# Mutations in a minibinder against a Rieske domain-containing protein

Target, a Rieske domain-containing protein from Pseudomonadota (possibly a single domain of it): MSRVEAQTMAFDPPEASPGPWIDIGAAEDLPPGTMQRYESEGQRILIANIDGTPFAVDDTCTHEDASLYMGALQGDKVKCPLHGSRFCLRDGRALDEPAEIDLVCYPARFQNSRVEIVLTPRLD

Starting minibinder, 75 residues: SREVEEIIEALAEYAEEHGGPQAAQLVPKMQEAYRQGISKRMIGTMFQDQMEQLVEEYGSEELEEVYDRLLALRQ

This is the structural model for those sequences.
Amino acid sequence: MSRVEAQTMAFDPPEASPGPWIDIGAAEDLPPGTMQRYESEGQRILIANIDGTPFAVDDTCTHEDASLYMGALQGDKVKCPLHGSRFCLRDGRALDEPAEIDLVCYPARFQNSRVEIVLTPRLD
Amino acid sequence: SREVEEIIEALAEYAEEHGGPQAAQLVPKMQEAYRQGISKRMIGTMFQDQMEQLVEEYGSEELEEVYDRLLALRQ
């Protein structure tokens, strides 16, 4: 029933990747318990370091167009600054109304002291 | 708007003196919101939870004063 672990491993594949890994910044700029925002050509992605592991999701709250980067990181959850909906960063799940639509997740990793992600969204 | 600038400055000074990546990262977020023209009332709301977390984690009187100033923006 729960897909949290499988979904996380699918977006952070050690063996096969759906696309190229891109370098989005220094790992030292993303210490544990912090977030960064990557933005390219109108696409915004939130990257959080949760206990040494990076997770990447869409930065736009699915209820409103708020930037989740501007909200609070609370453990492995991010809280939208406008209406307080929380999302699990491990699998993108919307946890609180008014948000009902999960965030898109992206593979993320630390490699060679860099943060790398794959920009191909998971469409489920 | 001076209230927001003073809050940002106080938080930046705290982060420089005491460290803490969460405090240091909050400054550029508030600066961005301020530069985008977001009202001081909304800035107070947007950053309330993050400031509360900092106060709880560090227990600093300086942070409590910054937090109180941030809450006052919401009025």

The site comprises strands and loops of the target, from Pro31 to Arg37 and from Tyr69 to Leu82. Binder helix 2 runs along the first stretch and reaches target Tyr69 and Met70, while helix 3 covers the second. Salt bridges join binder Glu32 to target Arg37 and binder Asp49 to target Lys79.

All structures and outcomes are computed predictions, not measurements, and real binding may differ. Each step mutates the parent, the best binder design so far.

## p.Lys29Gln + p.Phe47Trp

Binder Lys29, on helix 2, hydrogen-bonds to the target Tyr69 backbone and rests against Tyr69 and Met70. Binder Phe47, on helix 3, grazes target Met70. The predicted verdict on p.Lys29Gln + p.Phe47Trp is greatly reduced binding. No reliable complex emerges, so loss of the long cationic side chain and crowding by tryptophan both remain possible causes.

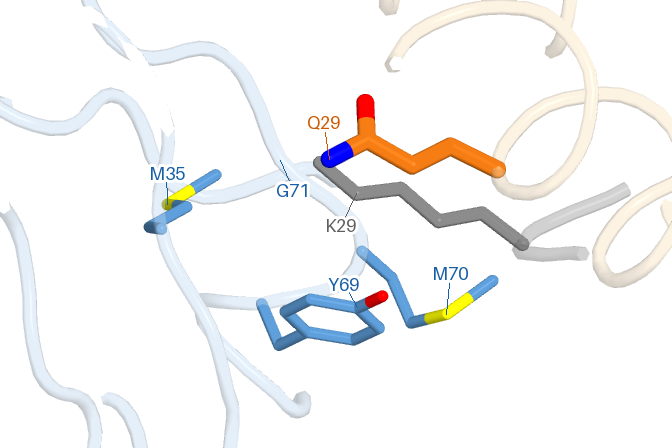
Binder p.Lys29Gln, old side chain gray and new orange, with target Met35, Tyr69, Met70 and Gly71 in blue. Dashes in these pictures mark polar contacts in a single prediction; a bond that most other predictions lack is treated as absent in the text.

## p.Gln25Asn + p.Lys29Arg

Binder Gln25, on helix 2, contacts target Thr34 and hydrogen-bonds to the Met35 backbone; binder Lys29 engages target Tyr69 and Met70. Under p.Gln25Asn + p.Lys29Arg, predicted binding is far better, and this design becomes the parent.

Asn25 keeps the same contacts with a shorter side chain, while Arg29 bonds to the backbones of target Tyr69 and Gly71. Binder Phe47 settles against target Met70, and binder Gln50 shifts its backbone bonding to target Leu73. Arginine's broad hydrogen-bonding group and the compact asparagine may seat the helices better, though their contributions cannot be separated.

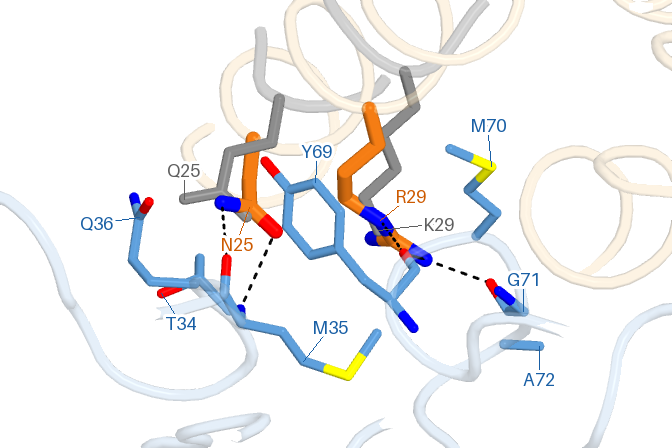
Binder p.Gln25Asn + p.Lys29Arg with target Thr34, Met35, Tyr69 and Gly71.

## p.Gly20Val + p.Gln53Met

Binder Gly20 lies in a loop without persistent target contact, and Gln53, on helix 3, hydrogen-bonds to target Gln74 and the Leu73 backbone. Introducing p.Gly20Val + p.Gln53Met makes predicted binding stronger, and both mutations are carried forward.

Met53 lies against target Leu73 and Gln74, suggesting that nonpolar packing can replace hydrogen bonding here. Val20 stays off the target but may restrain the loop, since nearby binder Gln22 gains a bond to the target Pro32 backbone.

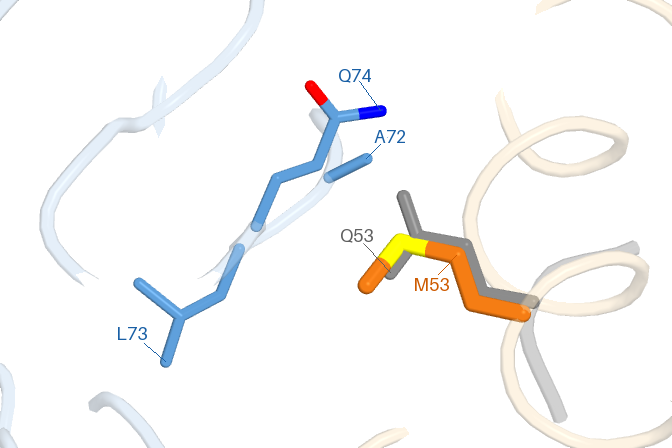
Binder p.Gln53Met with target Ala72, Leu73 and Gln74.

## p.Asn25His + p.Arg29His

Binder Asn25 bonds to the target backbone at Met35, and binder Arg29 at Tyr69 and Gly71. The computed verdict on histidine at both positions is sharply reduced binding. The binder's placement becomes uncertain; the rigid rings plausibly match neither asparagine's geometry nor arginine's reach.

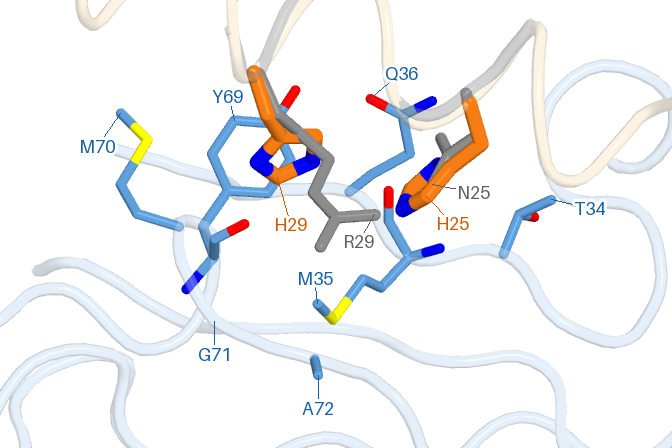
Binder p.Asn25His + p.Arg29His overlaid on the parent's pose, with target Thr34, Met35, Tyr69 and Gly71.

## p.Arg29Gln + p.Phe47Ala

Binder Arg29 engages target Tyr69 and Gly71, and binder Phe47 leans on the intervening Met70. Under p.Arg29Gln + p.Phe47Ala, modelled binding is much worse. No dependable arrangement is found, perhaps because both replacements withdraw side-chain bulk from the same target loop.

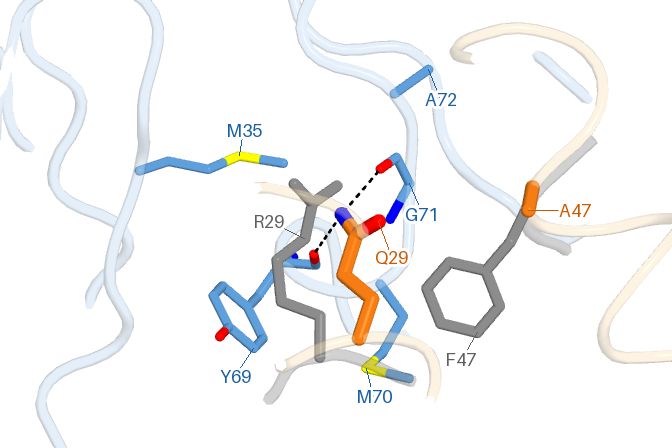
Binder p.Arg29Gln + p.Phe47Ala with target Tyr69, Met70 and Gly71.

## p.Asn25Glu + p.Gln50His

Binder Asn25 and Gln50 bond to the backbones of target Met35 and Leu73, respectively. The pair p.Asn25Glu + p.Gln50His makes expected binding far weaker. The complex is poorly defined. Glutamate cannot donate a side-chain hydrogen bond as an amide does, which may matter beside a target strand, but the histidine could also be responsible.

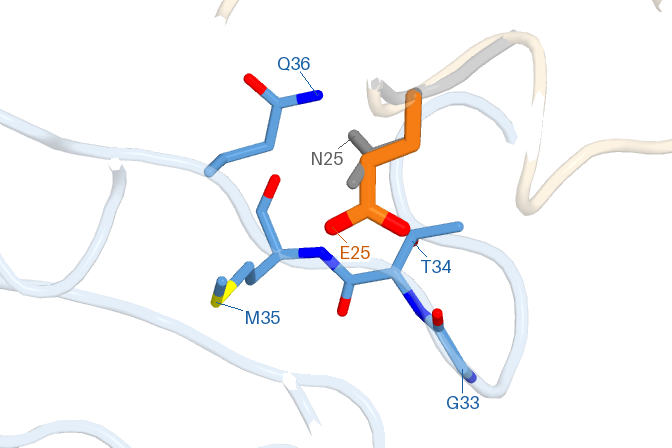
Binder p.Asn25Glu overlaid on the parent's pose, with target Gly33 to Gln36.

## p.Arg29Ile + p.Ala33Val

Binder Arg29 bonds to target Tyr69 and Gly71, while Ala33, a turn further along helix 2, brushes target Met70. The predicted verdict on p.Arg29Ile + p.Ala33Val is greatly reduced binding. The binder cannot be placed reliably. Isoleucine has no side-chain donors, and both new residues are beta-branched, which may strain the helix.

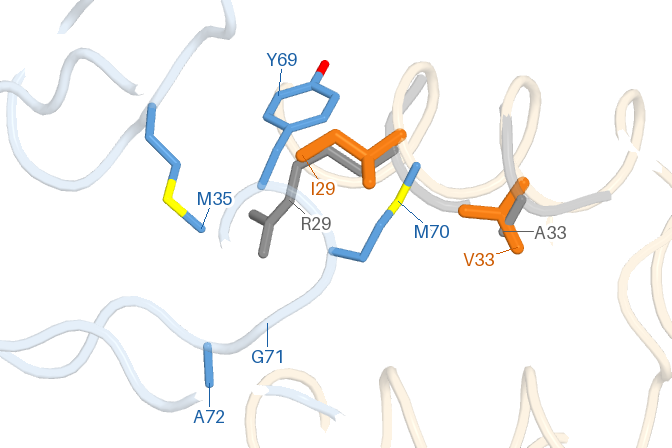
Binder p.Arg29Ile + p.Ala33Val overlaid on the parent's pose, with target Tyr69, Met70 and Gly71.

## p.Pro28Ser + p.Ala33Leu

Binder Pro28 and Ala33, on helix 2, only skim target Tyr69 and Met70, respectively. Under p.Pro28Ser + p.Ala33Leu, predicted binding is worse. Leu33 now presses against target Met70, while Ser28 has no lasting contact. The added packing is apparently either unhelpful or outweighed by the loss of proline.

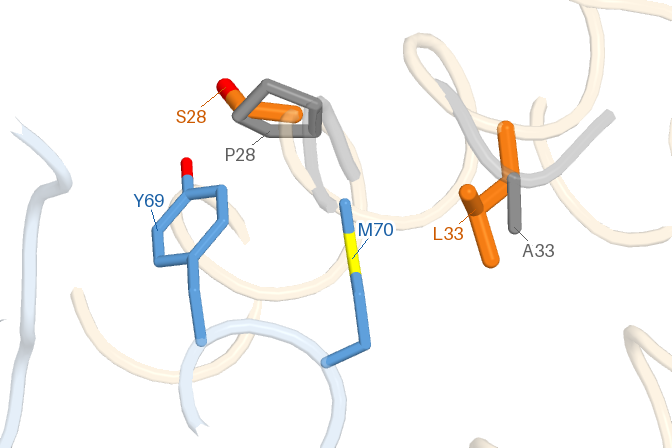
Binder p.Pro28Ser + p.Ala33Leu with target Tyr69 and Met70.

## p.Thr45Tyr + p.Gln50Asn

On binder helix 3, Thr45 makes no regular target contact, and Gln50 touches target Ala72 and bonds to the Leu73 backbone. Together, p.Thr45Tyr + p.Gln50Asn make computed binding stronger, giving a new parent.

Asn50 stays against target Ala72 but bonds to the Gly71 backbone, which may suit a shorter amide. Some packing is lost at target Met70, Leu73 and Lys79. Tyr45 remains clear of the target, although an indirect contribution is possible.

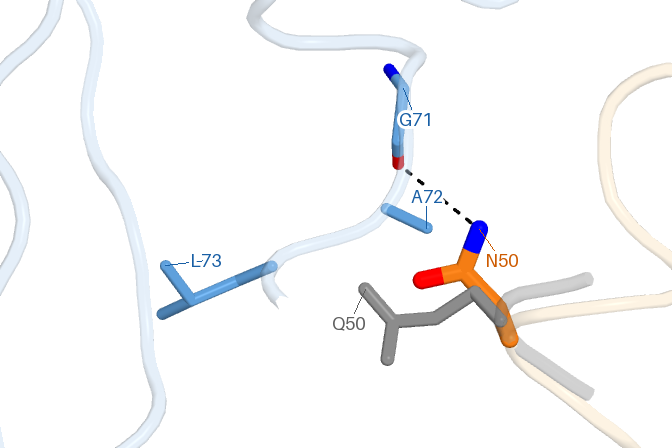
Binder p.Gln50Asn with target Gly71, Ala72 and Leu73.

## p.Met42Val + p.Asn50Ile

Binder Met42, on helix 3, just reaches target Leu82, and binder Asn50 bonds to the target Gly71 backbone. The modelled verdict on p.Met42Val + p.Asn50Ile is severely reduced binding. No trustworthy pose results. Isoleucine may leave the target backbone without a polar partner, although the valine's share is unknown.

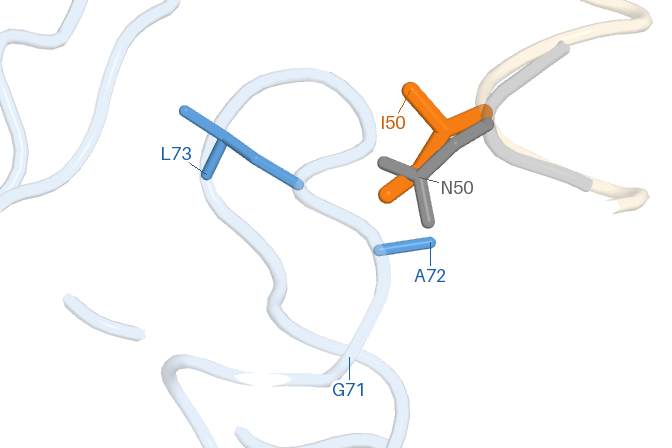
Binder p.Asn50Ile with target Gly71, Ala72 and Leu73.

## p.Pro28Thr + p.Ala33Val

Binder Pro28 and Ala33 lie at the fringes of target Tyr69 and Met70. Under p.Pro28Thr + p.Ala33Val, expected binding is far worse. Thr28 still grazes target Tyr69, and Val33 gains contact with target Met70, so the contacts do not explain the decline. Beta-branched residues may fit helix 2 poorly.

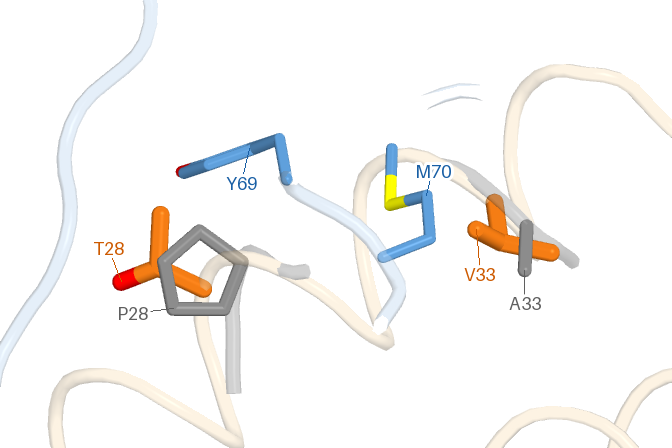
Binder p.Pro28Thr + p.Ala33Val with target Tyr69 and Met70.

## p.Glu32Phe + p.Asn50Trp

Binder Glu32, on helix 2, pairs with target Arg37, while binder Asn50 meets target Gly71 and Ala72. Introducing p.Glu32Phe + p.Asn50Trp makes predicted binding much weaker. The interface is unresolved, but phenylalanine cannot form the salt bridge, and tryptophan probably needs more room than asparagine leaves.

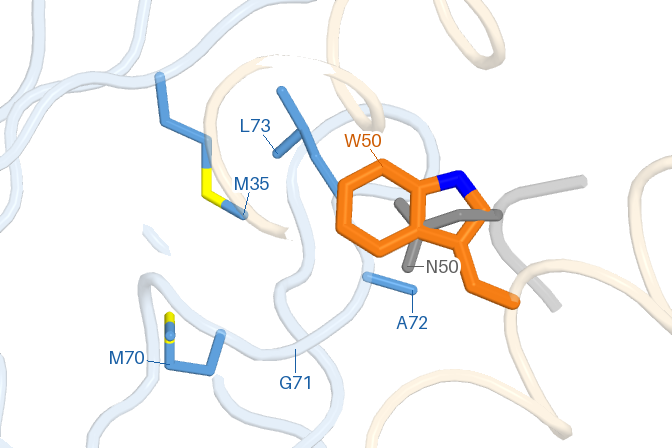
Binder p.Asn50Trp with target Met35 and Met70 to Leu73.

## p.Arg29Met + p.Glu32Phe

In the current parent, binder Arg29 rests on target Tyr69 without its earlier backbone bonds, and binder Glu32 pairs with target Arg37. The computed verdict on p.Arg29Met + p.Glu32Phe is greatly reduced binding. Met29 retains contact with target Tyr69, and Phe32 lies against target Arg37, Tyr69 and Met70. The salt bridge is gone, suggesting that nonpolar contact substitutes poorly for charge on this face.

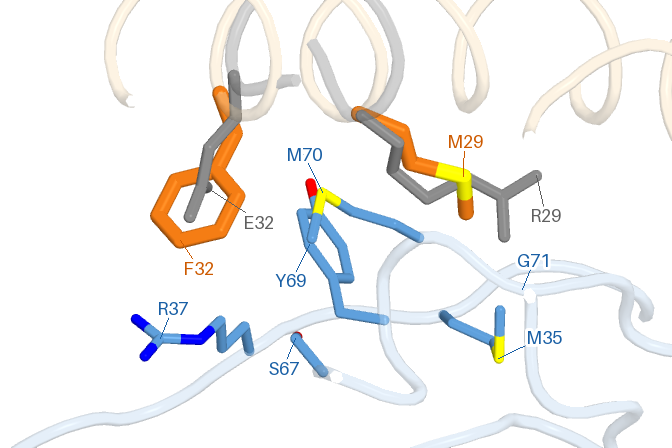
Binder p.Arg29Met + p.Glu32Phe with target Arg37, Tyr69 and Met70.

## p.Gln22Tyr + p.Asn50Ile

Binder Gln22, early in helix 2, touches target Gly33 and bonds to the Pro32 backbone; binder Asn50 bonds to target Gly71. Under p.Gln22Tyr + p.Asn50Ile, modelled binding is far worse. The binder again lacks a well-defined position with isoleucine at 50, consistent with a need for the amide, although that mutation is not isolated.

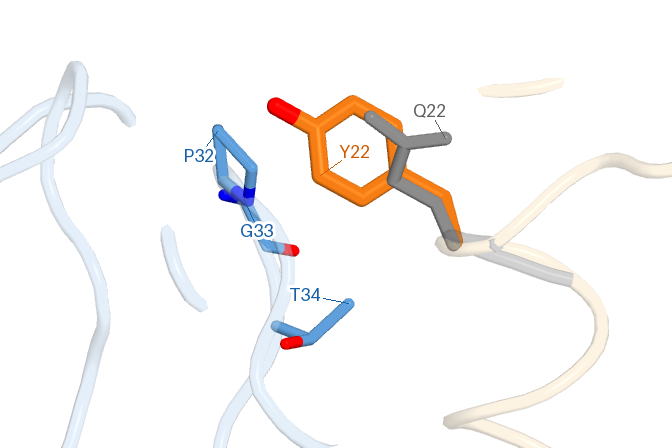
Binder p.Gln22Tyr overlaid on the parent's pose, with target Pro32, Gly33 and Thr34.

## p.Asn25Gln + p.Met53Asn

Binder Asn25 engages target Thr34 and Met35, and binder Met53 lies against target Gln74. The pair p.Asn25Gln + p.Met53Asn makes predicted binding far weaker. Gln25 preserves the contacts, but Asn53 scarcely reaches target Leu73 and Gln74, and binder Phe47 loses its hold on target Met70. Looser packing along helix 3 is a plausible cause, and the longer Gln25 may contribute.

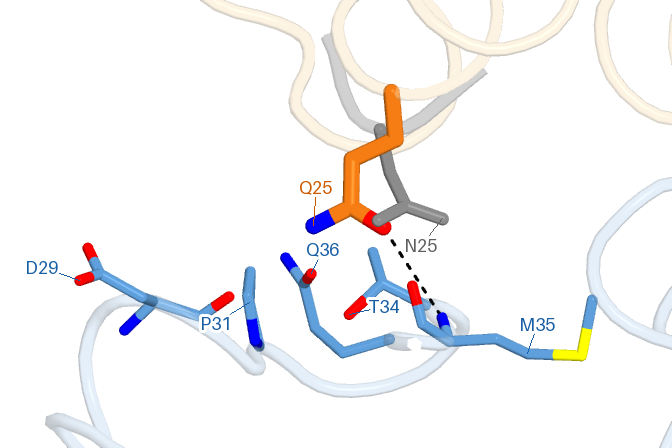
Binder p.Asn25Gln with target Pro31, Thr34, Met35 and Gln36.

## p.Arg29Ala + p.Met53Asn

Binder Arg29 and Met53 contact target Tyr69 and Gln74, respectively. The expected verdict on p.Arg29Ala + p.Met53Asn is sharply reduced binding. No convincing complex is obtained, possibly because shortening both side chains removes support from both helices at once.

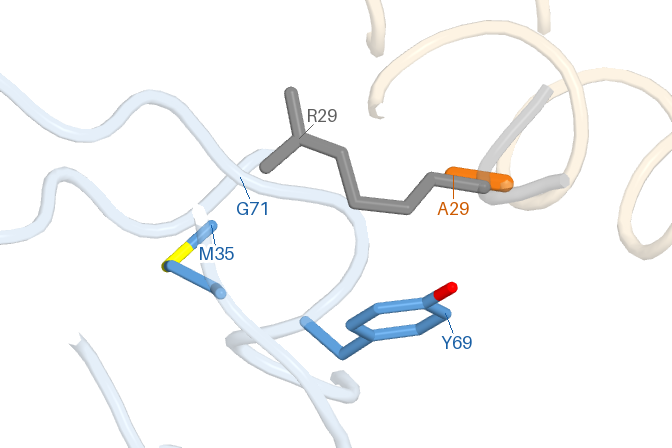
Binder p.Arg29Ala with target Met35, Tyr69 and Gly71.

## p.Pro21Phe + p.Phe47Met

Binder Pro21, at the start of helix 2, sits against target Pro31, and binder Phe47 against target Met70. Under p.Pro21Phe + p.Phe47Met, computed binding is much worse. Both replacements keep those partners, leaving the result unexplained by contacts. The rigid shapes of the original residues may matter.

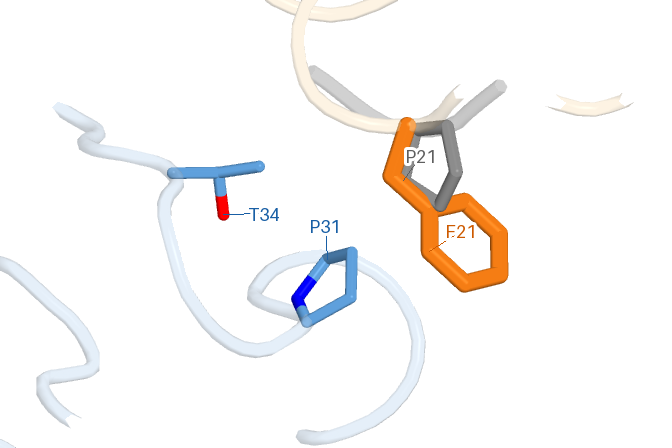
Binder p.Pro21Phe with target Pro31 and Thr34.

## p.Asn25Tyr + p.Arg29Trp

Binder Asn25 bonds to the target Met35 backbone, and binder Arg29 adjoins target Tyr69. Introducing p.Asn25Tyr + p.Arg29Trp makes modelled binding far weaker. The bound orientation is uncertain; large aromatic rings on successive turns may hold helix 2 away from the target.

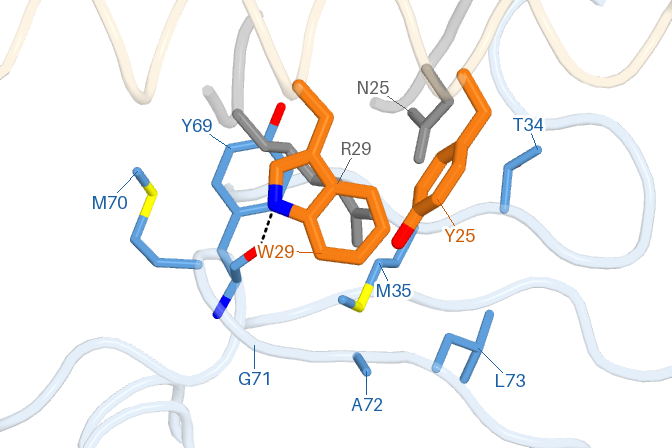
Binder p.Asn25Tyr + p.Arg29Trp with target Thr34, Met35 and Tyr69 to Leu73.

## p.Asn25Gln + p.Arg29Pro

Binder Asn25 meets target Thr34 and Met35, while binder Arg29 meets target Tyr69. The predicted verdict on p.Asn25Gln + p.Arg29Pro is greatly reduced binding. Gln25 keeps those contacts and Pro29 touches target Tyr69 and Met70, so lost contact is not an evident cause. Proline removes a charge and a backbone hydrogen-bond donor, and may distort helix 2.

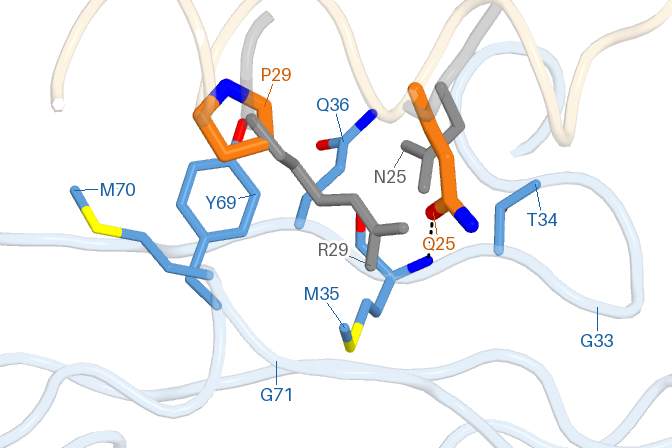
Binder p.Asn25Gln + p.Arg29Pro with target Thr34, Met35, Tyr69 and Met70.

## The resulting design

Best design overall: SREVEEIIEALAEYAEEHGVPQAANLVPRMQEAYRQGISKRMIGYMFQDNMEMLVEEYGSEELEEVYDRLLALRQ

It carries p.Gly20Val + p.Gln25Asn + p.Lys29Arg + p.Thr45Tyr + p.Gln50Asn + p.Gln53Met. Its predicted binding is far better than that of the starting design, and its interface is modelled with confidence.

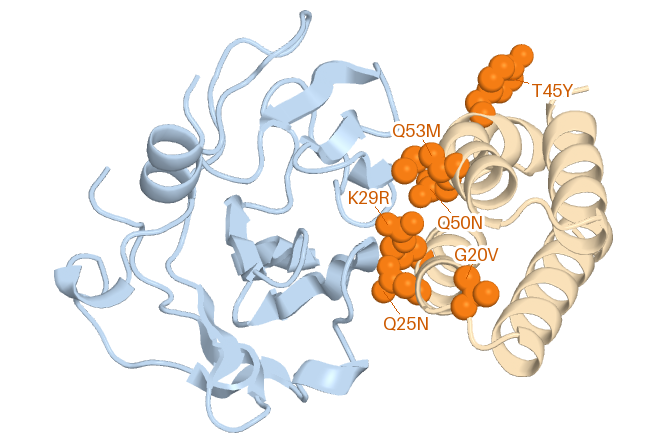
The final complex, with the target pale blue, the binder pale orange and side chains changed from the start as orange spheres.

## What the target wants from a binder

Because all mutations come in pairs, preferences at single positions are inferred. The predictions favor amides facing the target backbone: binder Asn25 at target Met35, Asn50 at target Gly71 and Gln22 at target Pro32. They also favor arginine at binder position 29, beside target Tyr69, and retain acidic residues at binder positions 32 and 49, opposite target Arg37 and Lys79, although position 49 is untested.

Nonpolar side chains complete the interface: binder Pro21 against target Pro31, binder Met46 and Phe47 around target Met70, and binder Met53 against target Gln74.

The predictions disfavor rings or an acid at binder position 25, bulky or nonpolar residues at 50, a short polar residue at 53, and replacing Arg29 or Glu32. Enlarging binder Ala33 alongside a change at Pro28 adds contact yet lowers predicted binding. Overall, they favor compact hydrogen-bonding groups and matched charges over added hydrophobic bulk at the center of the site.